Shaping a minibinder against an EVE domain protein

The target is an EVE domain-containing protein from Caldiarchaeum subterraneum. The site lies mainly on its strands, with neighbouring loops and helices, and mixes nonpolar side chains with charged ones.

Target sequence: MGFWIFVVKDHVHGKEVIPAGAIASERVKHGFWLVSSRIAAMKELAEGGSAIFFSTGSEGRLFIGEGVFSQPPMPITDEMRFHIKGYPSEKLTHFIKLDMARLWTTPIKLEEVLENLSFIKNKLRWYGYFRGSVRKIPEQDYQYLVSAASSQS

Starting binder, 71 residues: MSEFERHFARLPARHRRIVREVGEVVRAAKNRADFRRRLERRGLRPKLRKISDDGDAFAVYRELAERLARR

Modelled complex:
């Protein structure tokens, strides 16, 4: 069972920007996430795990919530894209049903915790660690973020 | 007292019954696929979604899922 960052970013639709927070809120409300990753990571995701949701875009860079999943990623079909209400990107290939999911009352700003996250070894190049839709992280970083979120509530 | 026991003790009775049923499923399940089938058969997934805002329930469920993974 792994520990992960699930990334969501702003989505451009015509002339409008749909904020990452609104996209995440819709996904959490309906109990799913959308991901795209290499086969090795998909295999690890299939073992179940825990995720921290990370948003980036016009609202800043925020750790915004958490989810737990036990079901493997399922391919998104063309029909599902038509009916998915969480603003799917054409580059996202799979959905993951979340057993439990919530957004935190007070998001954690990346800048406030950056120095404490061991998976970010190069602090000046932090953006490279959030480039994909998912990133596996050490348990200690996961526990740190969950603990930080609990302290703000 | 462990963190798990602390979270469990703070649960309202209704939430405690739900996570207790999950514990029974974890103990009975042969593997992760069997766990998923048993959760579904007991109708536990909708119940877990309804208590997701309870941080103590969240922490208890996470630990139970991790115990399954460690077997």
């Amino acid at each position: 069972m792994g520990f992960w960052i699930f990334v969501v970013k702003d989505h451009v639709h015509g002339k409008e920007v749909i904020p990452a927070g609104a996209i995440a809120s819709e996904r959490v409300k309906h109990g799913f996430w959308l991901v795209s990753s290499r086969i090795a990571a998909m295999k690890e995701l299939a073992e179940g795990g825990s995720a921290i949701f990370f948003s980036t875009g016009s609202e800043g860079r925020l750790f915004i919530g958490e989810g737990v999943f036990s079901q493997p990623p399922m391919p998104i079909t063309d029909e599902m894209r038509f009916h998915i209400k969480g603003y799917p990107s054409e580059k996202l290939t799979h959905f993951i049903k979340l057993d439990m999911a919530r957004l935190w009352t007070t998001p954690i700003k990346l800048e406030e915790v950056l120095e404490n996250l061991s998976f970010i070894k190069n602090k000046l190049r932090w953006y490279g660690y959030f480039r994909g839709s998912v990133r596996k992280i050490p348990e200690q970083d996961y526990q740190y973020l969950v603990s930080a979120a609990s302290s703000q509530s | 007292m462990s963190e798990f026991e602390r979270h469990f003790a703070r649960l309202p009775a209704r939430h405690r019954r739900i996570v207790r049923e999950v514990g029974e499923v974890v103990r009975a399940a042969k593997n992760r696929a069997d766990f998923r089938r048993r959760l579904e058969r007991r109708g536990l997934r909708p119940k877990l979604r309804k208590i997701s805002d309870d941080g103590d329930a969240f922490a208890v469920y996470r630990e139970l899922a991790e115990r399954l993974a460690r077997r």

All structures and outcomes here express a prediction model's judgement of the interface, and none is measured. Each round mutates the reference, the best design so far. Target residues are marked as such, and all others belong to the binder.

Round 1 changes Arg36 to Met, Arg49 to Gln and Phe58 to Tyr, and ranks worse than the start. Tyr58 adds a hydrogen bond to the backbone of target Gly67, but positions 36 and 52 lose theirs to target Ser70 and Ala101. Position 49 trades the backbone of target Lys29 and His30 for that of target Val28. The losses may outweigh the gains.

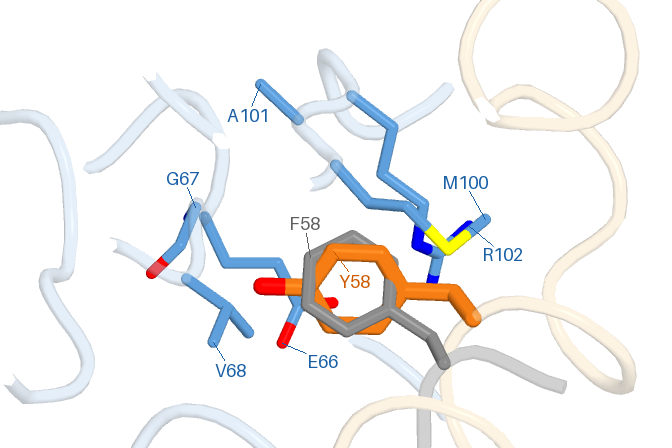
Phe58 to Tyr near target Gly67 and Met100, with the old side chain gray, the new orange and the target blue. Throughout, dashed lines are the polar contacts of just the one model drawn; the description keeps to bonds found in a majority of the models.

Round 2 pairs Arg36 to Met with Arg45 to Ala, and ranks better, becoming the reference. Met36 lies against target Ser70 and Gln71 without arginine's hydrogen bond, while Ala45 gives up a salt bridge to target Asp99. Arg32 newly touches target Ser70, but the contacts do not readily explain the gain.

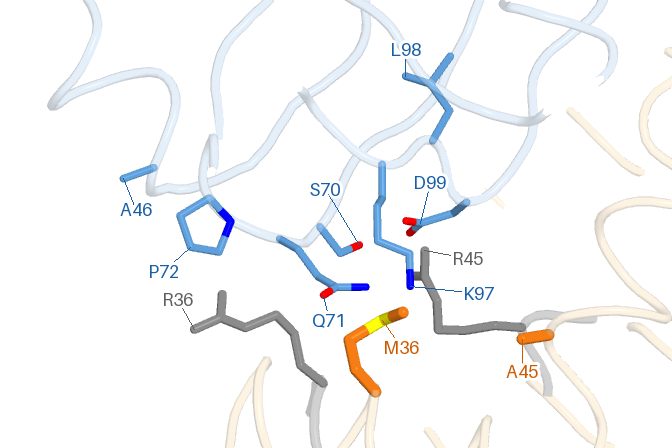
Arg36 to Met and Arg45 to Ala near target Ser70, Gln71 and Asp99.

In round 3, Ala45 to Arg and Ala65 to Gln leave computed binding about level, so the reference stands. The bridge to target Asp99 returns, and Gln65 meets target Met1 as alanine does, with no net benefit.

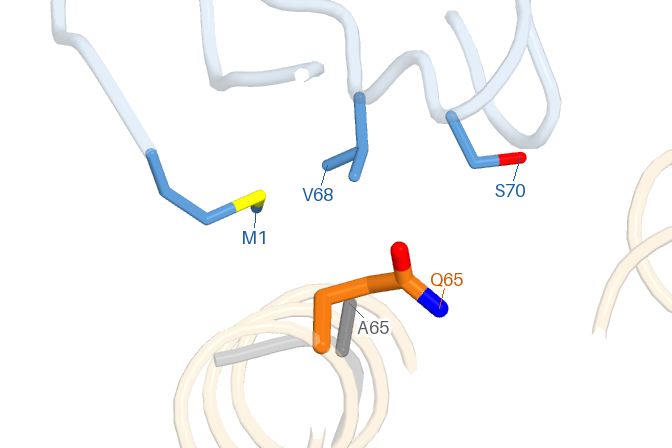
Ala65 to Gln beside target Met1.

Round 4 repeats Ala45 to Arg and Ala65 to Gln, adding Phe58 to Val. Computed binding goes up, and all three are kept. Comparison with round 3 points to valine. Phenylalanine spreads across target residues 66 to 68 and 100 to 102, whereas valine touches only target Glu66 and Met100. Ile51 now reaches target Met100, although Arg62 loses a salt bridge to target Glu66. The smaller side chain may let its neighbours settle better.

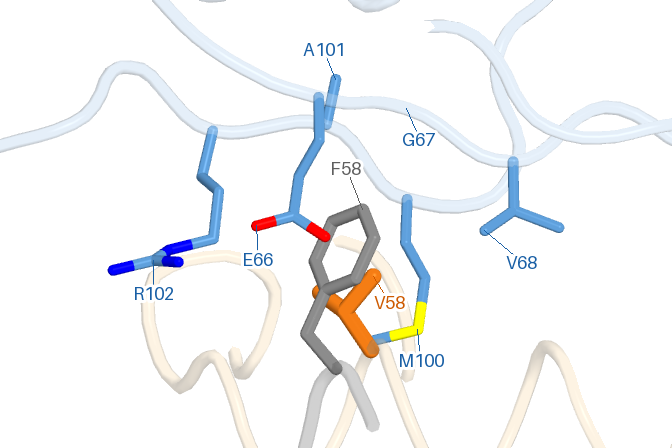
Phe58 to Val near target Glu66, Val68 and Met100.

With Asp54 to Glu and Glu66 to Asp, round 5 ranks far worse. Position 54 loses a marginal contact with target Arg102, position 66 no longer sits near target Glu139, and the binder shifts. Both mutations preserve charge, and these contacts do not account for so large a drop.

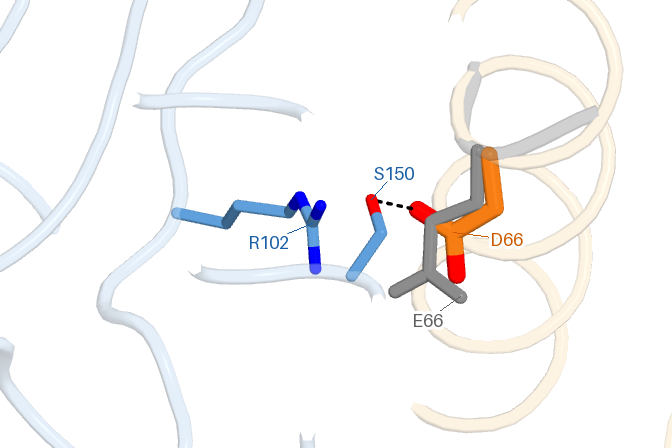
Binder Glu66 to Asp with target Arg102 and Ser150, the old binder overlaid on the new pose.

Round 6, Arg45 to Leu with Arg49 to Glu, is strongly disfavored by the calculation. Leucine cannot bridge to target Asp99, and position 49 loses its hydrogen bond to the backbone of target Lys29. Glu49 also brings a negative charge near target Asp99, plausibly adding repulsion that a new bond from Gln65 to that residue cannot offset.

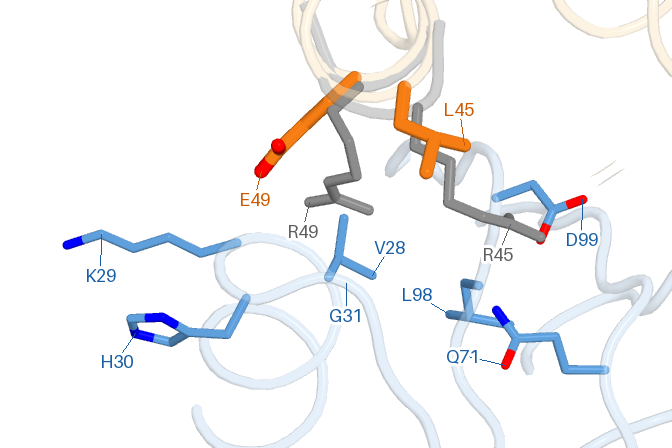
Arg45 to Leu and Arg49 to Glu near target Lys29 and Asp99.

Round 7 changes Met36 to Arg and Glu66 to Gln, and the design, predicted to bind more tightly, becomes the reference. Neutral Gln66 rests on target Met1 and Phe3, removing a like charge near target Glu139. Arg36 touches target Ser70, which gains a hydrogen bond from Arg45, and Ser52 bonds to the backbone of target Ala101, while Arg32 loses backbone bonds. Relief of repulsion is plausible, but neither mutation is tested alone.

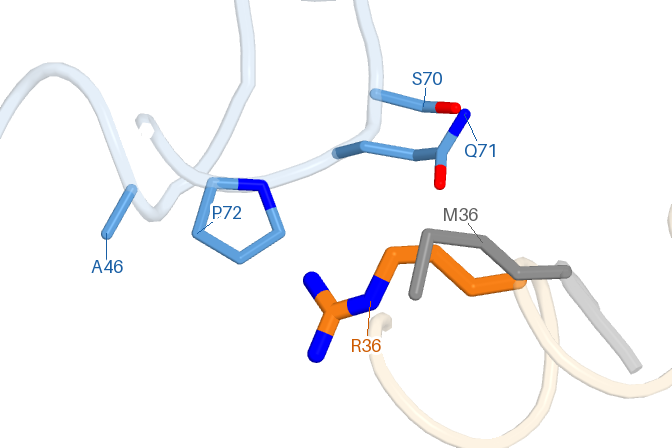
Met36 to Arg beside target Ser70 and Gln71.

Ser52 to Thr and Tyr61 to Phe, in round 8, leave the ranking about unchanged and are not kept. Thr52 preserves the bond to target Ala101. Phe61 loses the hydrogen bond to target Asp99 but still covers target Val68 and Met100, suggesting that the ring matters more than its hydroxyl.

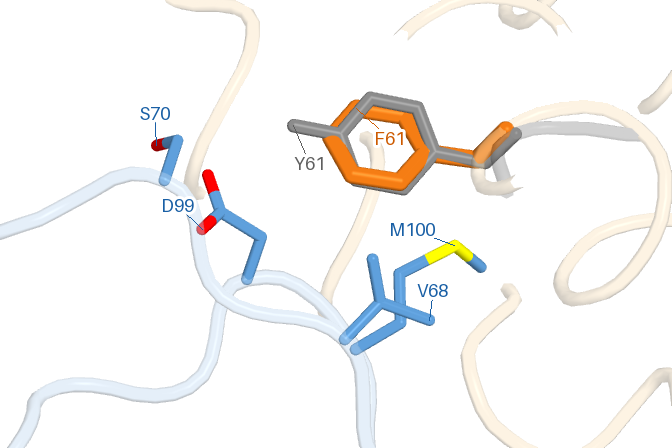
Tyr61 to Phe near target Val68, Asp99 and Met100.

Round 9 brings Leu48 to Glu and Gln65 to Thr, and is far less likely to bind, by the model. In the reference, Leu48 lies on target Met100, and Gln65 bonds to the backbone of target Phe69. The variant cannot be placed reliably, so a penalty for setting a charge against methionine is only an inference.

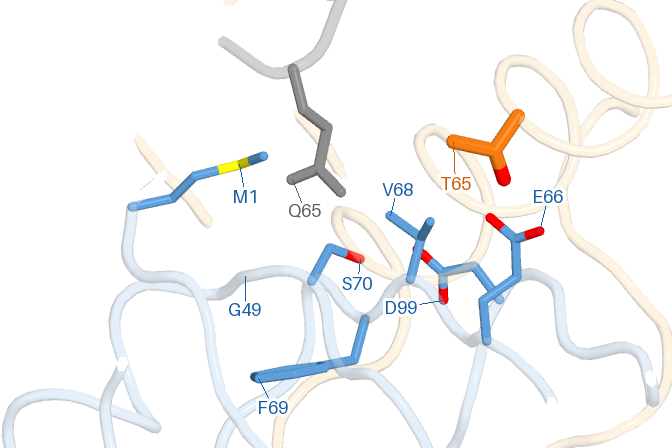
Gln65 to Thr near target Met1 and Phe69, overlaid on the reference pose.

Round 10 combines Leu39 to Arg, Gly55 to Glu and Val58 to Phe, and computed binding goes down sharply. From formerly marginal positions, Arg39 bridges to target Asp99 and Glu55 to target Arg102, while Phe58 regains its broad footprint. Arg45, however, loses its own bridge to target Asp99. Competition between arginines or the bulk at 58 may be responsible, and added contacts evidently need not improve a prediction.

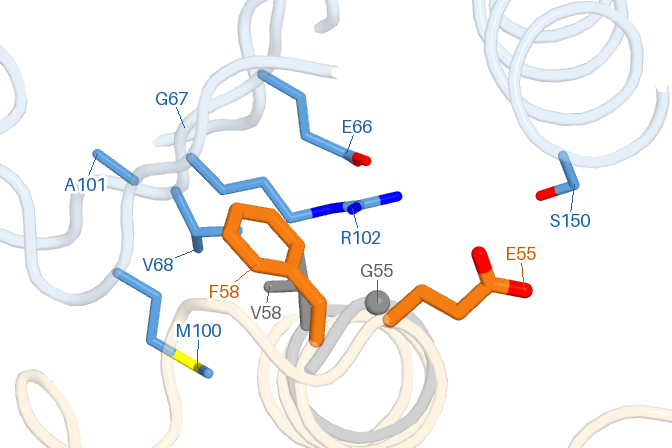
Val58 to Phe and Gly55 to Glu near target Met100 and Arg102.

In round 11, Arg62 to Ala with Glu63 to Leu ranks about the same, and the reference stays. Alanine forfeits the salt bridge to target Glu66 and the hydrogen bond to target Tyr142, while position 63 makes no lasting contact either way. These bonds appear dispensable here.

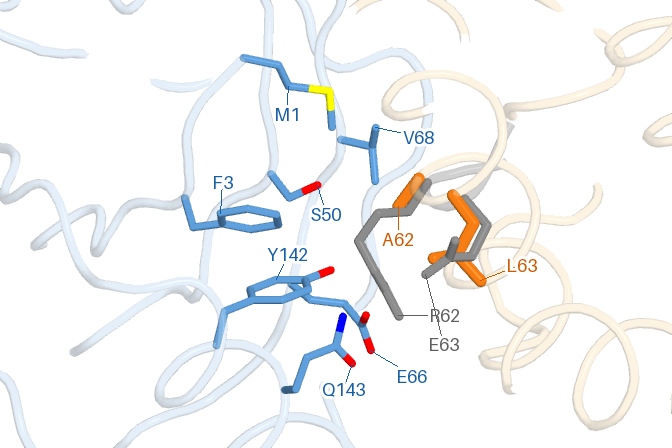
Arg62 to Ala and Glu63 to Leu with target Glu66 and Tyr142.

Round 12, Arg36 to Asn with Gln65 to Gly, also leaves computed binding level and is not adopted. Asn36 adds hydrogen bonds to target Ser70, while Gly65 loses the bond to target Phe69 and only grazes target Met1. The effects may cancel, or both may be small.

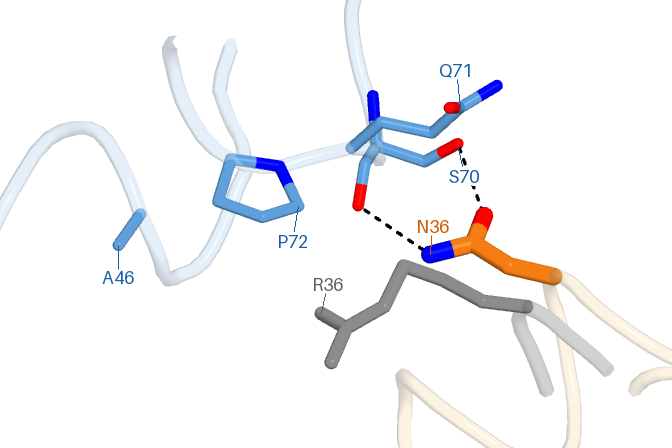
Arg36 to Asn beside target Ser70.

Round 13 changes Ala57 to Asn and Arg62 to Leu, and ranks far worse, with no dependable binding arrangement. Ala57 lies at the edge of target Met100, where a larger polar group may fit poorly. Losing the bonds of Arg62 is tolerated in round 11, so suspicion falls on Asn57 or on leucine itself.

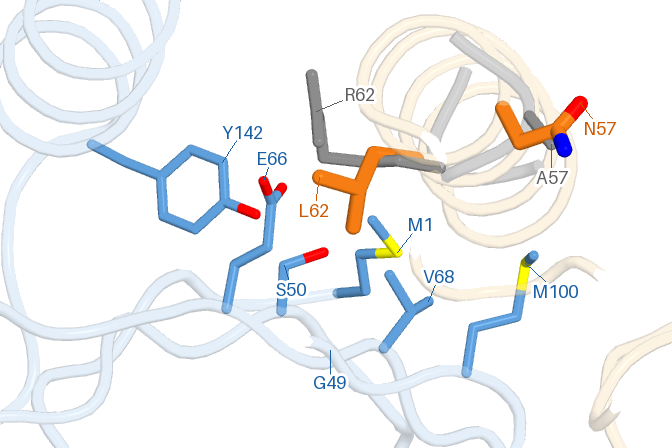
Ala57 to Asn and Arg62 to Leu near target Met100 and Tyr142, overlaid on the reference pose.

With Arg45 to Lys, Leu48 to Gln and Ile51 to Gln, round 14 is predicted to bind much more weakly, and its placement is uncertain. Lysine keeps the charge that pairs with target Asp99, but polar amides replace the aliphatic side chains at 48 and 51 on target Met100. That loss seems the likelier cause, though it is not isolated.

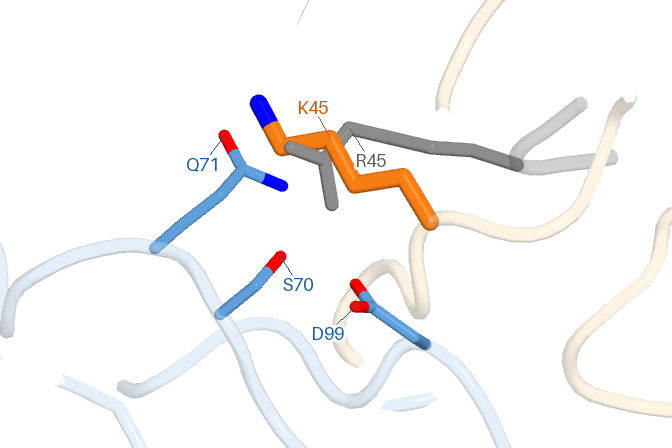
Arg45 to Lys near target Ser70 and Asp99, overlaid on the reference pose.

Round 15, Leu48 to Val with Ser52 to Met, is heavily disfavored by the calculation, which finds no convincing complex. Valine may be too short to reach target Met100, and methionine adds bulk while removing the hydroxyl beside target Ala101.

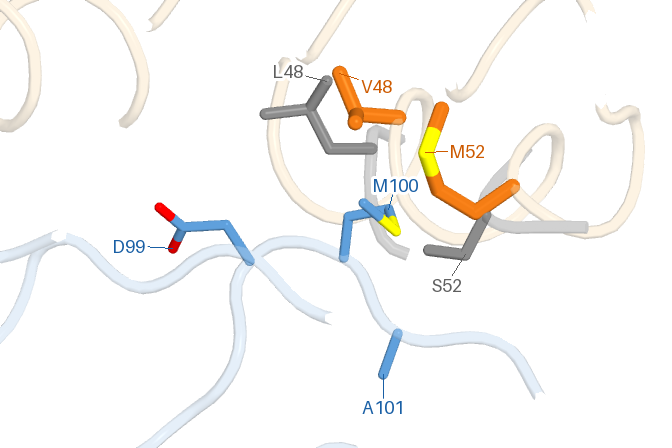
Leu48 to Val and Ser52 to Met near target Met100 and Ala101.

In round 16, Gly55 to Pro and Arg62 to His send computed binding down. Pro55 makes fuller contact with target Arg102. His62 exchanges arginine's bonds for one to target Ser50 and lies against target Phe3 and Tyr142. Proline's rigid backbone or histidine's shape could carry the cost.

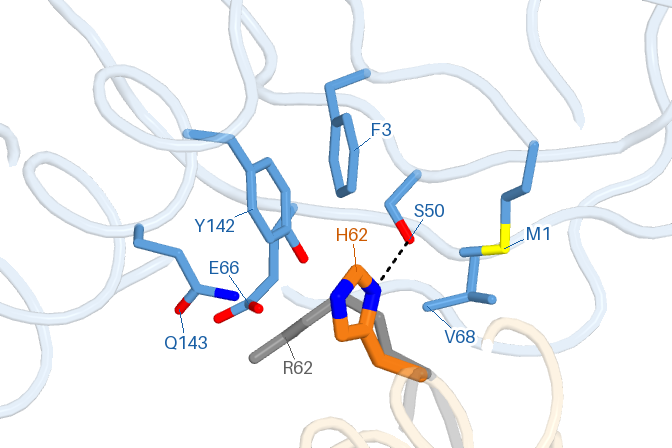
Arg62 to His near target Phe3, Ser50 and Tyr142.

Round 17 changes Arg45 to Asn and Tyr61 to Gln, and ranks worse. Both positions lose their bonds to target Asp99, and Gln61 keeps only target Met100, leaving target Val68. Since rounds 2 and 8 tolerate losing those bonds separately, the missing ring or the combined loss may be the cause.

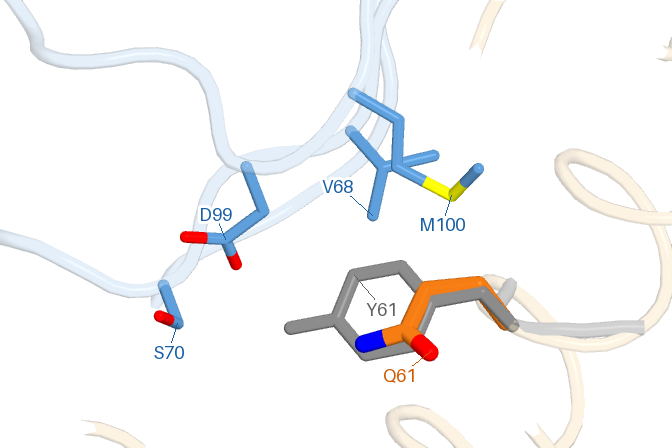
Tyr61 to Gln near target Val68, Asp99 and Met100.

The best design overall is that of round 7, which ranks far better than the start and has a confidently predicted interface. Its net mutations are Phe58 to Val, Ala65 to Gln and Glu66 to Gln.

Final binder: MSEFERHFARLPARHRRIVREVGEVVRAAKNRADFRRRLERRGLRPKLRKISDDGDAVAVYRELQQRLARR

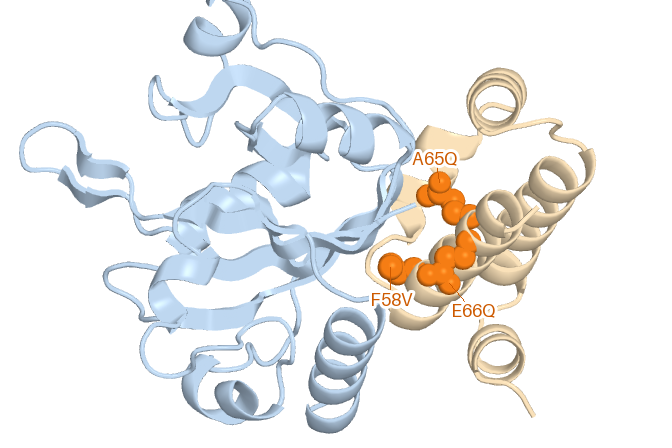
The final complex, with the target pale blue, the binder pale orange and side chains that differ from the start as orange spheres.

The predictions favor a binder that surrounds target Met100 with nonpolar side chains: Leu48, Ile51, a compact valine at 58 and an aromatic ring at 61 that also covers target Val68. Around this core they favor a small hydroxyl residue at 52 for the backbone of target Ala101, and neutral glutamine at 66, although most of these preferences are inferred from combined mutations. Arg32 and Arg45 pair with target Glu47 and Asp99, while positions 36, 45, 62 and 65 accept some substitutions. Designs fare poorly in the calculation when they include polar replacements at 48, 51 or 57, bulk at 52 or 58, or an acid at 49 near target Asp99.